Redesigning a nanobody against a YchJ family protein

The target is a YchJ family protein from Pedobacter chitinilyticus.

Target sequence: MICSCSSGKPYAQCCEVYHLKEALPQSAELLMRSRYSAYALHLIDYLWDTTHPAKRQLYNKVDMAQWARANHWLKLEIVSAKKHVVEFKAYYQKGLQQYVHHERSQFKKEKEQWYYFSGDHFH

Starting nanobody, numbered sequentially rather than by an antibody scheme: EVQLVESGGGLVQTGGSLRLSCTASGSTDDFALMGWYRQVPGTQYELVAGIRYSGELLYEDSVKGRFTISRDNAKNTLYLQMNSLKPEDTGMYYCAGLGFFPSRYSWGQGTQVTVSS

Predicted starting complex, target first:
């Protein structure tokens, strides 16, 4: 199975190691890819655990699960990646309509672990 | 980015009622939480009432039984019915939505509610 993060690698050799907690993503980009693939696979605990603790409290797992399941995740395109900032396009389908979400996201590293912190829409 | 516009604020006497409206420029289906926040002068923003993505309703304790939040998804509009208003309800009321993608708040410009004794 090709990884849904759009790396072109098999899942078992890409995001699965992070989802099984056998390794931690070592960059914001790797975390972003692993979170996208977690949305596609509905791995809600992974999404929760990789959301920064200060932001995590604004959400709940039931909402995240319902939202992730309401979308069919198609493709991820990494436009650019810096140490703490990843710009990406996420392609998804809701019902019969396809959408492109273009975001510049901020990531923070704390105690050697990367977390998603926040993002802004492009345009 | 979804824009939020509040209306319905004004001056009302103690015991009166107001209905606030917040109209969104587009779909709010992707908000994890959408609600009303108020700022009393000299204080931080506090959640007055909210609706989670799941439909769960949240109310600040001081407004329970007096305020009712509701949403009309077909009109992309959030409402706050405020009954039995008190002077301490005076403040600027903001409509806000917390997004899943991106993870950030979208805020309206606010509408003033003033409750006279």
């Amino acid at each position: 199975m090709i990884c849904s993060c759009s790396s072109g690698k098999p899942y078992a050799q890409c995001c699965e190691v992070y989802h099984l907690k056998e390794a931690l993503p070592q960059s914001a980009e790797l975390l972003m890819r692993s979170r996208y693939s977690a949305y596609a696979l509905h791995l809600i605990d992974y999404l929760w655990d990789t959301t920064h603790p200060a932001k995590r409290q604004l959400y709940n797992k039931v909402d995240m699960a319902q939202w992730a399941r309401a979308n069919h995740w198609l493709k991820l395109e990494i436009v650019s990646a810096k140490k703490h900032v990843v710009e990406f396009k996420a392609y998804y389908q809701k019902g019969l309509q396809q959408y492109v979400h273009h975001e510049r996201s901020q990531f923070k590293k704390e105690k050697e672990q990367w977390y998603y912190f926040s993002g802004d829409h492009f345009h | 980015e979804v824009q939020l516009v509040e209306s319905g604020g004004g001056l009302v006497q103690t015991g009166g009622s107001l209905r606030l409206s917040c109209t969104a420029s587009g779909s709010t289906d992707d908000f994890a939480l959408m609600g009303w926040y108020r700022q009393v002068p000299g204080t931080q923003y506090e959640l007055v009432a909210g609706i989670r993505y799941s439909g769960e309703l949240l109310y600040e304790d001081s407004v329970k039984g007096r305020f009712t939040i509701s949403r009309d998804n077909a009109k992309n509009t959030l409402y706050l019915q405020m009954n039995s208003l008190k002077p301490e309800d005076t403040g600027m009321y903001y409509c806000a939505g917390l997004g899943f993608f991106p993870s950030r708040y979208s805020w309206g410009q606010g509408t003033q509610v003033t409750v006279s004794s």

All structures and binding outcomes described here are computed predictions, not measurements.

1. The binder's Gly99 makes a backbone hydrogen bond to target Tyr59, and its Phe100 rests against Tyr59, Asp63, Met64 and Trp67. What happens with alanine in place of Gly99 and methionine in place of Phe100? Prediction: The variant scores below the starting design, which remains the incumbent. Ala99 keeps the bond, while Met100 gains a backbone hydrogen bond to target Tyr39 but loses Tyr59. A flexible chain may fill this aromatic site less well than a ring, though either swap could be responsible.

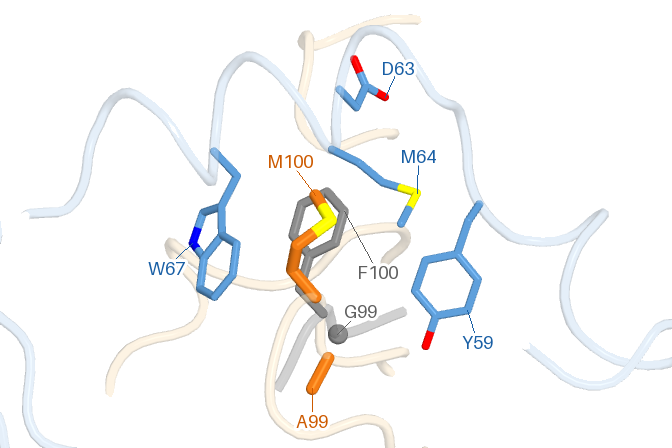
Methionine in place of Phe100 and alanine in place of Gly99, with old side chains gray, new ones orange, and target Tyr59, Asp63, Met64 and Trp67 blue. Each close-up shows one of several predicted models, with close polar atoms joined by dashes; some don't hold up in repeat predictions, and the text doesn't count them.

2. In CDR2, Tyr53 lies against the target helix bearing Asp63, Gln66 and Trp67. How does phenylalanine in place of Tyr53 fare? Prediction: It ranks lower. The ring touches the same residues, so the contacts do not explain the drop, but the missing hydroxyl may suit this partly polar surface.

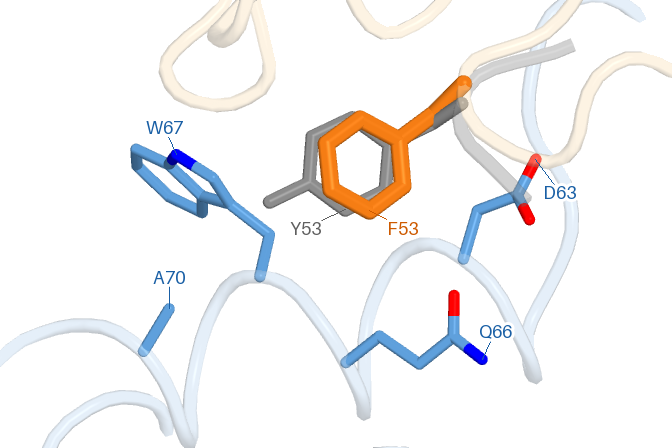
Phenylalanine in place of Tyr53, beside target Asp63, Gln66 and Trp67.

3. What about methionine in place of Tyr53, on that same helix, with lysine in place of Gly99, whose backbone bonds to target Tyr59? Prediction: Predicted affinity decreases. Both positions keep their partners, leaving the cause unclear.

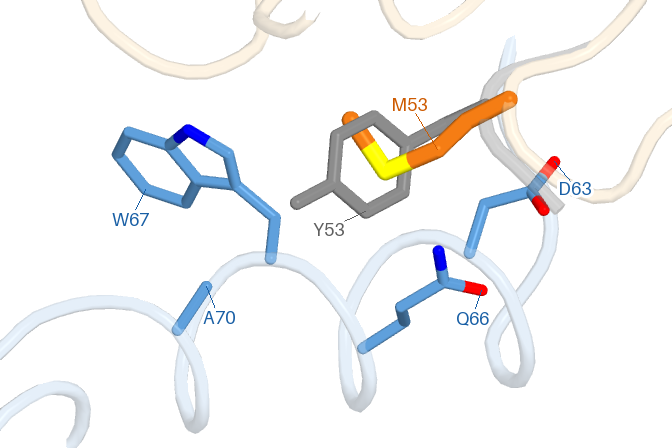
Methionine in place of Tyr53, beside target Asp63, Gln66 and Trp67.

4. In CDR3, Phe101 sits in a pocket of target Tyr39, Trp67, Trp73, Phe88, Ala90 and His101. What follows from leucine in place of Phe101, together with tyrosine in place of Gly99, the backbone partner of target Tyr59? Prediction: This variant ranks higher and becomes the incumbent, carrying both swaps forward. Tyr99 keeps the bond and reaches target His121, while Leu101 touches target Trp67, His101 and Tyr116. The added ring contact or an easier fit in the pocket could account for the gain.

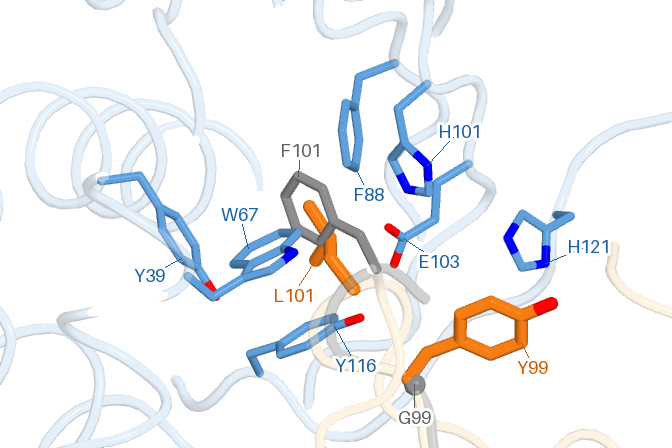
Leucine in place of Phe101 and tyrosine in place of Gly99, with target Trp67, His101, Tyr116 and His121.

5. Binder Phe100 now touches target Asp63, Met64 and Trp67, and binder Ser103 hydrogen-bonds to target Tyr59 and Tyr116. What comes of glutamine in place of Phe100 and glutamate in place of Ser103? Prediction: The pair scores far below the incumbent, and no reliable binding arrangement emerges. Losing a hydrophobic ring and placing a charge among aromatic residues may both be costly.

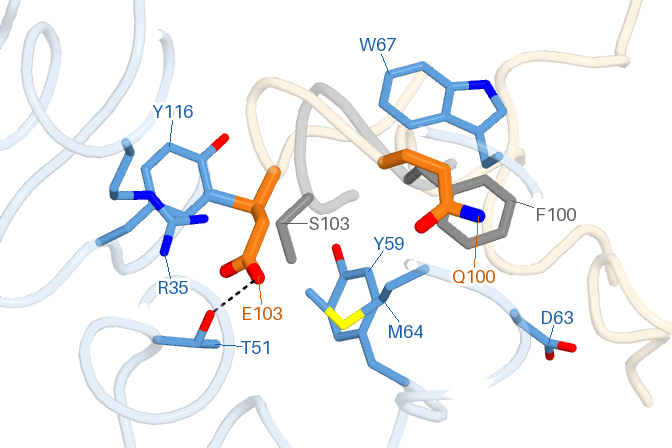
Glutamate in place of Ser103 and glutamine in place of Phe100, with target Tyr59, Met64, Trp67 and Tyr116.

6. Binder Leu98 leans on target Leu58 and Tyr59. How does the design respond to valine in place of Leu98 and glycine in place of Ser103, whose hydroxyl bonds to that same tyrosine? Prediction: It is predicted to bind more weakly. The nanobody shifts, Val98 misses Leu58, and Gly103 makes backbone bonds to target Tyr116 and Ser118 but none to Tyr59. New hydrogen bonds from CDR1 and CDR2 apparently fail to offset packing lost along CDR3.

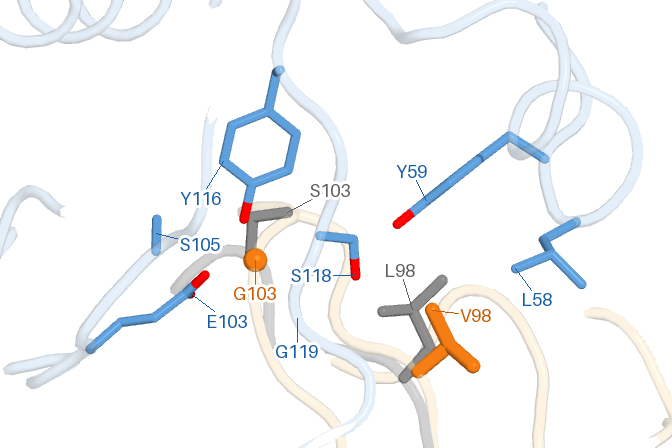
Glycine in place of Ser103 and valine in place of Leu98, with the old binder overlaid on the new pose near target Leu58, Tyr59 and Tyr116.

7. What does leucine in place of Tyr53 do at the contact with target Asp63, Gln66 and Trp67? Prediction: The swap is expected to reduce affinity. Leu53 keeps those neighbors and adds a backbone bond to Gln66. Binder Arg52 gains a salt bridge to Asp63, while binder Asp30 stops packing against Trp67. Tyrosine may simply match this surface better.

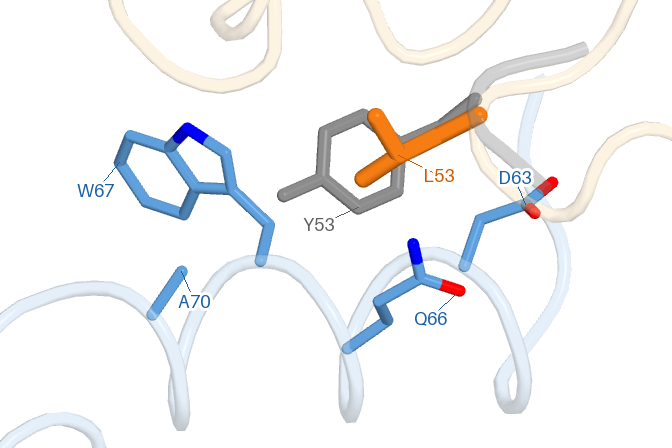
Leucine in place of Tyr53, beside target Asp63, Gln66 and Trp67.

8. In CDR2, Arg52 only grazes target Leu58, Tyr59, Asn60 and Asp63, and Glu56 has no lasting partner. What is the effect of threonine in place of Arg52 and arginine in place of Glu56? Prediction: The ranking is about level, and the incumbent stays. Thr52 brushes Asp63 and Arg56 brushes Asn60, contacts probably too light to matter much.

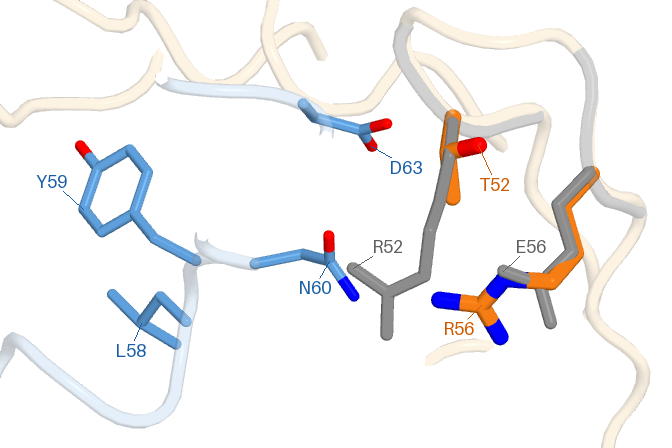
Threonine in place of Arg52 and arginine in place of Glu56, near target Asn60 and Asp63.

9. Binder Leu101 touches target Trp67, His101 and Tyr116, while Ser103 bonds to target Tyr59 and Tyr116. Where does a variant with phenylalanine in place of Leu101 and alanine in place of Ser103 land? Prediction: It scores below the incumbent. Phe101 reaches target Met32, Tyr39 and Phe88, but Ala103 loses the hydrogen bond to Tyr59, and binder Ser54 loses its backbone bond to target Asp63. These losses may outweigh the broader packing.

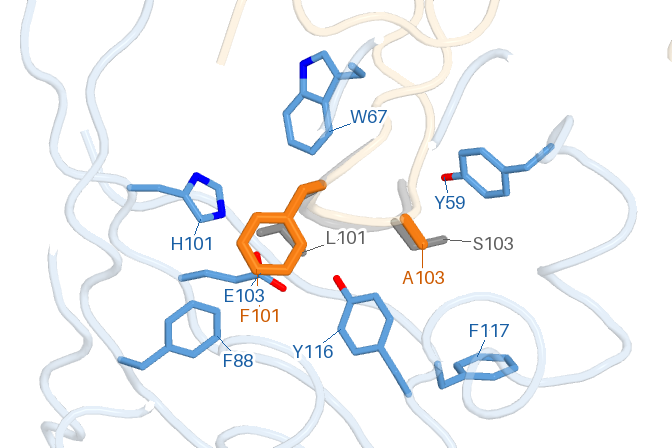
Phenylalanine in place of Leu101 and alanine in place of Ser103, with target Tyr59, Trp67, Phe88 and Tyr116.

10. Binder Leu98 covers target Leu58 and Tyr59, and Tyr99 engages target Tyr59 and His121. What results from phenylalanine in place of Leu98 and alanine in place of Tyr99? Prediction: Predicted affinity decreases sharply, and the nanobody cannot be placed with confidence. Crowding at 98 and the missing ring at 99 are both plausible causes.

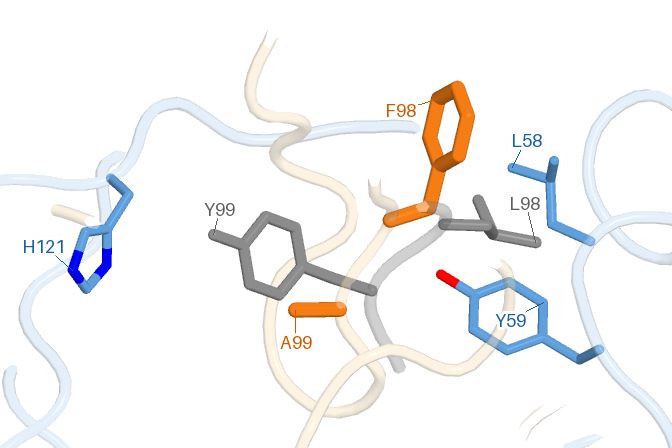
Phenylalanine in place of Leu98 and alanine in place of Tyr99, with target Leu58, Tyr59 and His121.

11. How does a larger ring, tryptophan in place of Tyr53, fare against target Asp63, Gln66 and Trp67? Prediction: It ranks lower. Trp53 touches the same residues, but binder Ser54 loses its backbone bond to Asp63, and Leu101 parts from target Tyr116. The extra bulk may disturb how the loops sit.

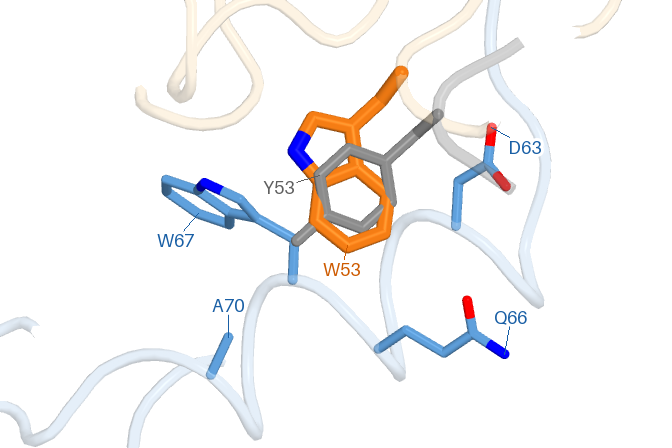
Tryptophan in place of Tyr53, beside target Asp63, Gln66 and Trp67.

12. Binder Tyr99 meets target Tyr59 and His121, and Phe100 meets target Asp63, Met64 and Trp67. What happens with lysine in place of Tyr99 and threonine in place of Phe100? Prediction: The variant is predicted to bind far more weakly, with no dependable pose. Removing both rings probably strips away much of the loop's packing surface.

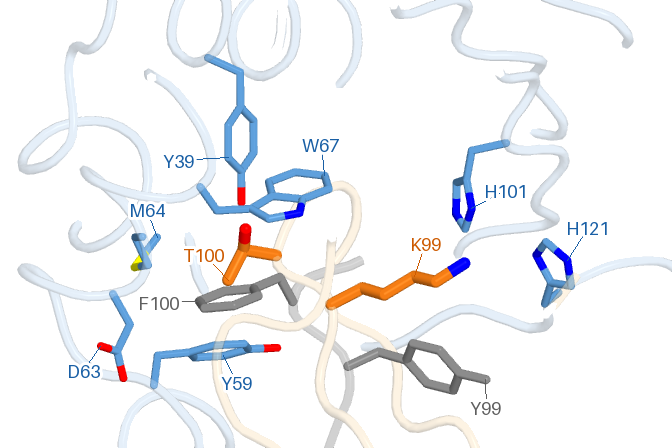
Threonine in place of Phe100 and lysine in place of Tyr99, with target Tyr59, Met64, Trp67 and His121.

13. Binder Pro102 lies against target Glu103, Gly119, Asp120 and His121, and binder Arg104 forms a salt bridge with Asp120. What follows from valine in place of Pro102 and threonine in place of Arg104? Prediction: Predicted affinity increases, and both swaps enter the incumbent. Val102 settles against target Phe88 and Tyr116, while Thr104 hydrogen-bonds to target Glu103 and touches Ser118 and Gly119. In the binder, Asp29, Asp30 and Arg52 gain hydrogen bonds, and Ser103 loses those to target Tyr59 and Tyr116. Together, the new packing and bonds seem to outweigh the salt bridge.

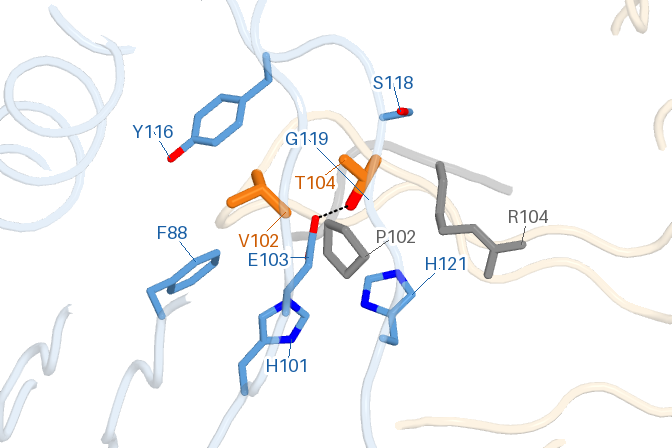
Valine in place of Pro102 and threonine in place of Arg104, with target Phe88, Glu103, Tyr116 and Ser118.

14. Binder Leu101 now contacts target Tyr39, Trp67, Trp73 and His101, while Leu98 still covers target Leu58 and Tyr59. What about phenylalanine in place of Leu98 and isoleucine in place of Leu101? Prediction: This pair ranks far lower. Phe98 keeps its neighbors, but Ile101 loses Tyr39, and binder Tyr99 loses its backbone bond to Tyr59. Added bulk or altered branching may distort the loop.

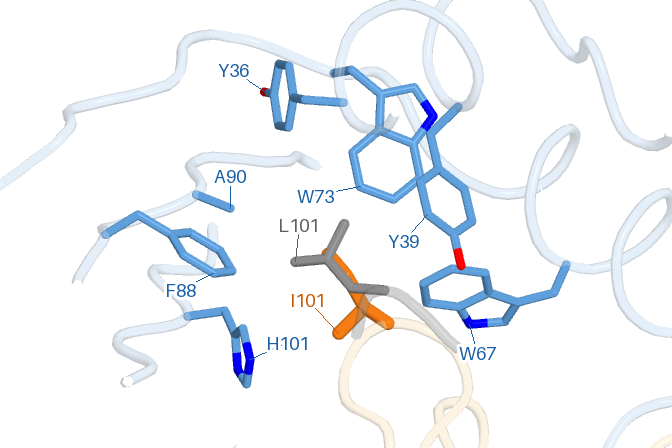
Isoleucine in place of Leu101, among target Tyr39, Trp67, Trp73 and His101.

15. Binder Tyr105 makes a backbone hydrogen bond to target His121. What is the effect of phenylalanine in place of Tyr105, along with phenylalanine in place of Leu101 in the aromatic pocket? Prediction: The swaps are expected to reduce affinity greatly. Phe101 touches more of the pocket, including target Met32, Tyr36 and Phe88, while Phe105 trades the His121 bond for contact with target Leu58. Binder Arg52 and Ser54 also lose bonds, suggesting that the wider interface is disturbed.

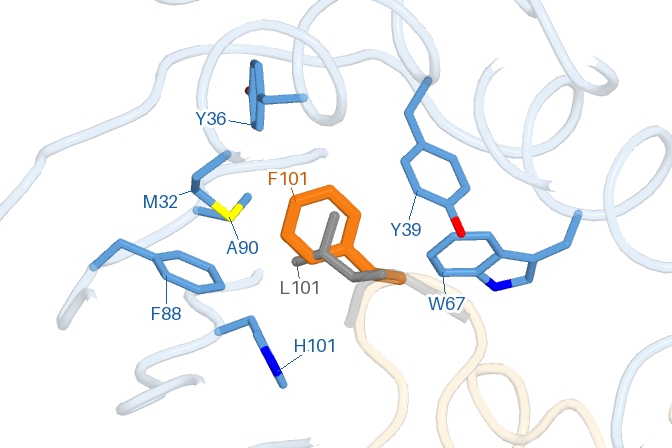
Phenylalanine in place of Leu101, among target Met32, Tyr36, Tyr39, Trp67 and Phe88.

16. Leu33 in CDR1 touches target Leu58, and binder Ser103 now makes a backbone bond to target Lys55. What comes of glutamate in place of Leu33 and methionine in place of Ser103? Prediction: The variant scores far below the incumbent. Met103 packs widely and gains backbone bonds to target Tyr116 and Gly119, but Glu33 finds no stable partner, and binder Arg52 and Ser54 lose bonds. A charge may be unwelcome beside Leu58, or methionine may displace its neighbors.

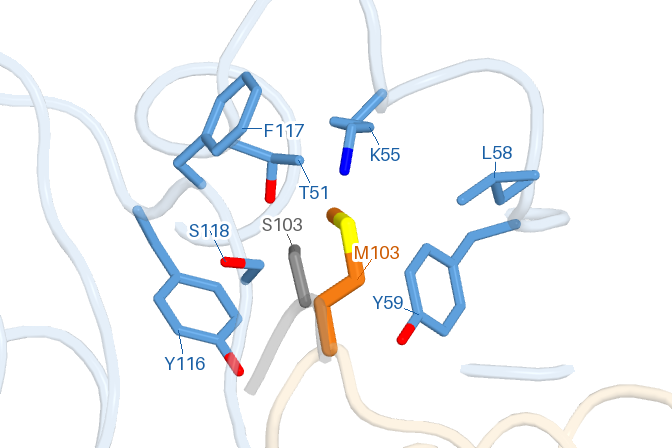
Methionine in place of Ser103, with target Lys55, Leu58, Tyr59 and Tyr116.

17. How does the design fare with phenylalanine in place of Leu101, in the pocket by target Trp67, and threonine in place of Ser103, the partner of target Lys55? Prediction: It is predicted to bind more weakly. Phe101 again spreads through the pocket, and Thr103 bonds to target Tyr59, Tyr116 and Gly119. However, binder Arg52 and Ser54 again lose bonds, so local gains may come at CDR2's expense.

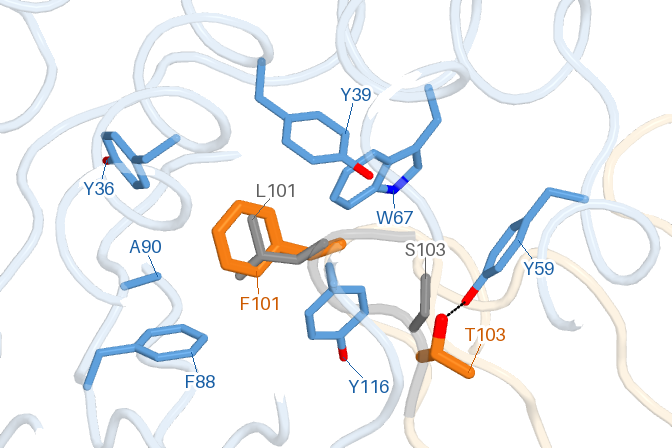
Phenylalanine in place of Leu101 and threonine in place of Ser103, with target Tyr39, Tyr59, Trp67 and Tyr116.

18. What does proline in place of Ser103 do on its own, where the binder's backbone bonds to target Lys55? Prediction: The variant scores above the incumbent and replaces it. Pro103 keeps that bond and nestles against target Tyr59 and Tyr116, and binder Thr104 also gains contact with Tyr116. Proline's compact ring probably suits these aromatic faces and may stiffen the loop.

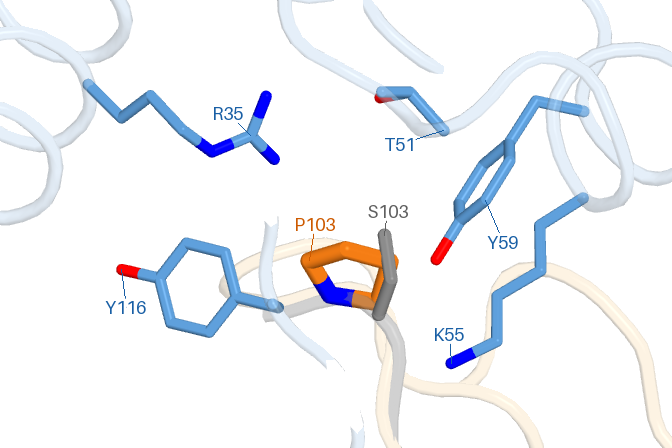
Proline in place of Ser103, with target Lys55, Tyr59 and Tyr116.

The best design overall ranks far higher than the start and carries Tyr99, Leu101, Val102, Pro103 and Thr104. Its interface is predicted with confidence.

Final sequence: EVQLVESGGGLVQTGGSLRLSCTASGSTDDFALMGWYRQVPGTQYELVAGIRYSGELLYEDSVKGRFTISRDNAKNTLYLQMNSLKPEDTGMYYCAGLYFLVPTYSWGQGTQVTVSS

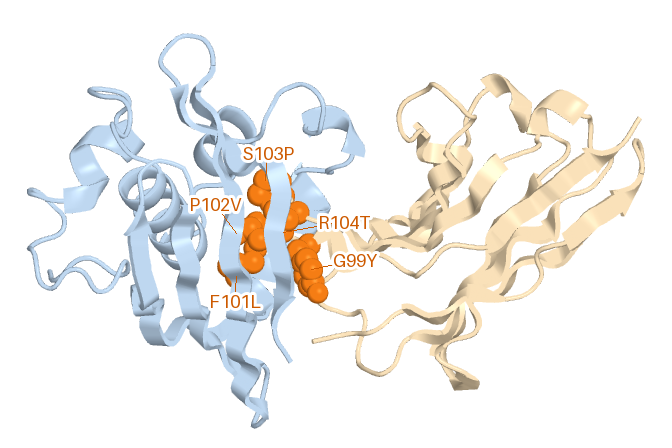
The whole final complex, with the target pale blue, the binder pale orange, and side chains that differ from the start as orange spheres.

Against this target, the predictions favor a CDR3 that fits hydrophobic side chains to a largely aromatic surface. They favor leucine at 98 against target Leu58 and Tyr59, tyrosine at 99 reaching target His121, and phenylalanine at 100 against target Met64 and Trp67. Smaller residues follow: leucine at 101 in the pocket, valine at 102 by target Phe88, proline at 103 against target Tyr59 and Tyr116, and threonine at 104 bonding to target Glu103. Of the retained swaps, only proline is tested alone, so the others share credit in pairs.

Outside CDR3, tyrosine at 53 outranks every replacement tried, and the favored design keeps binder Asp30 bonded to target Trp67 and Tyr92, Leu33 against target Leu58, and Ser54 bonded to target Asp63. The predictions disfavor variants that remove the ring at 100, put phenylalanine at 98 or back at 101, or place a charge at 33, 99 or 103, although each of these comes with a second swap. Extra contacts at one position are a poor guide when hydrogen bonds elsewhere in the interface are lost.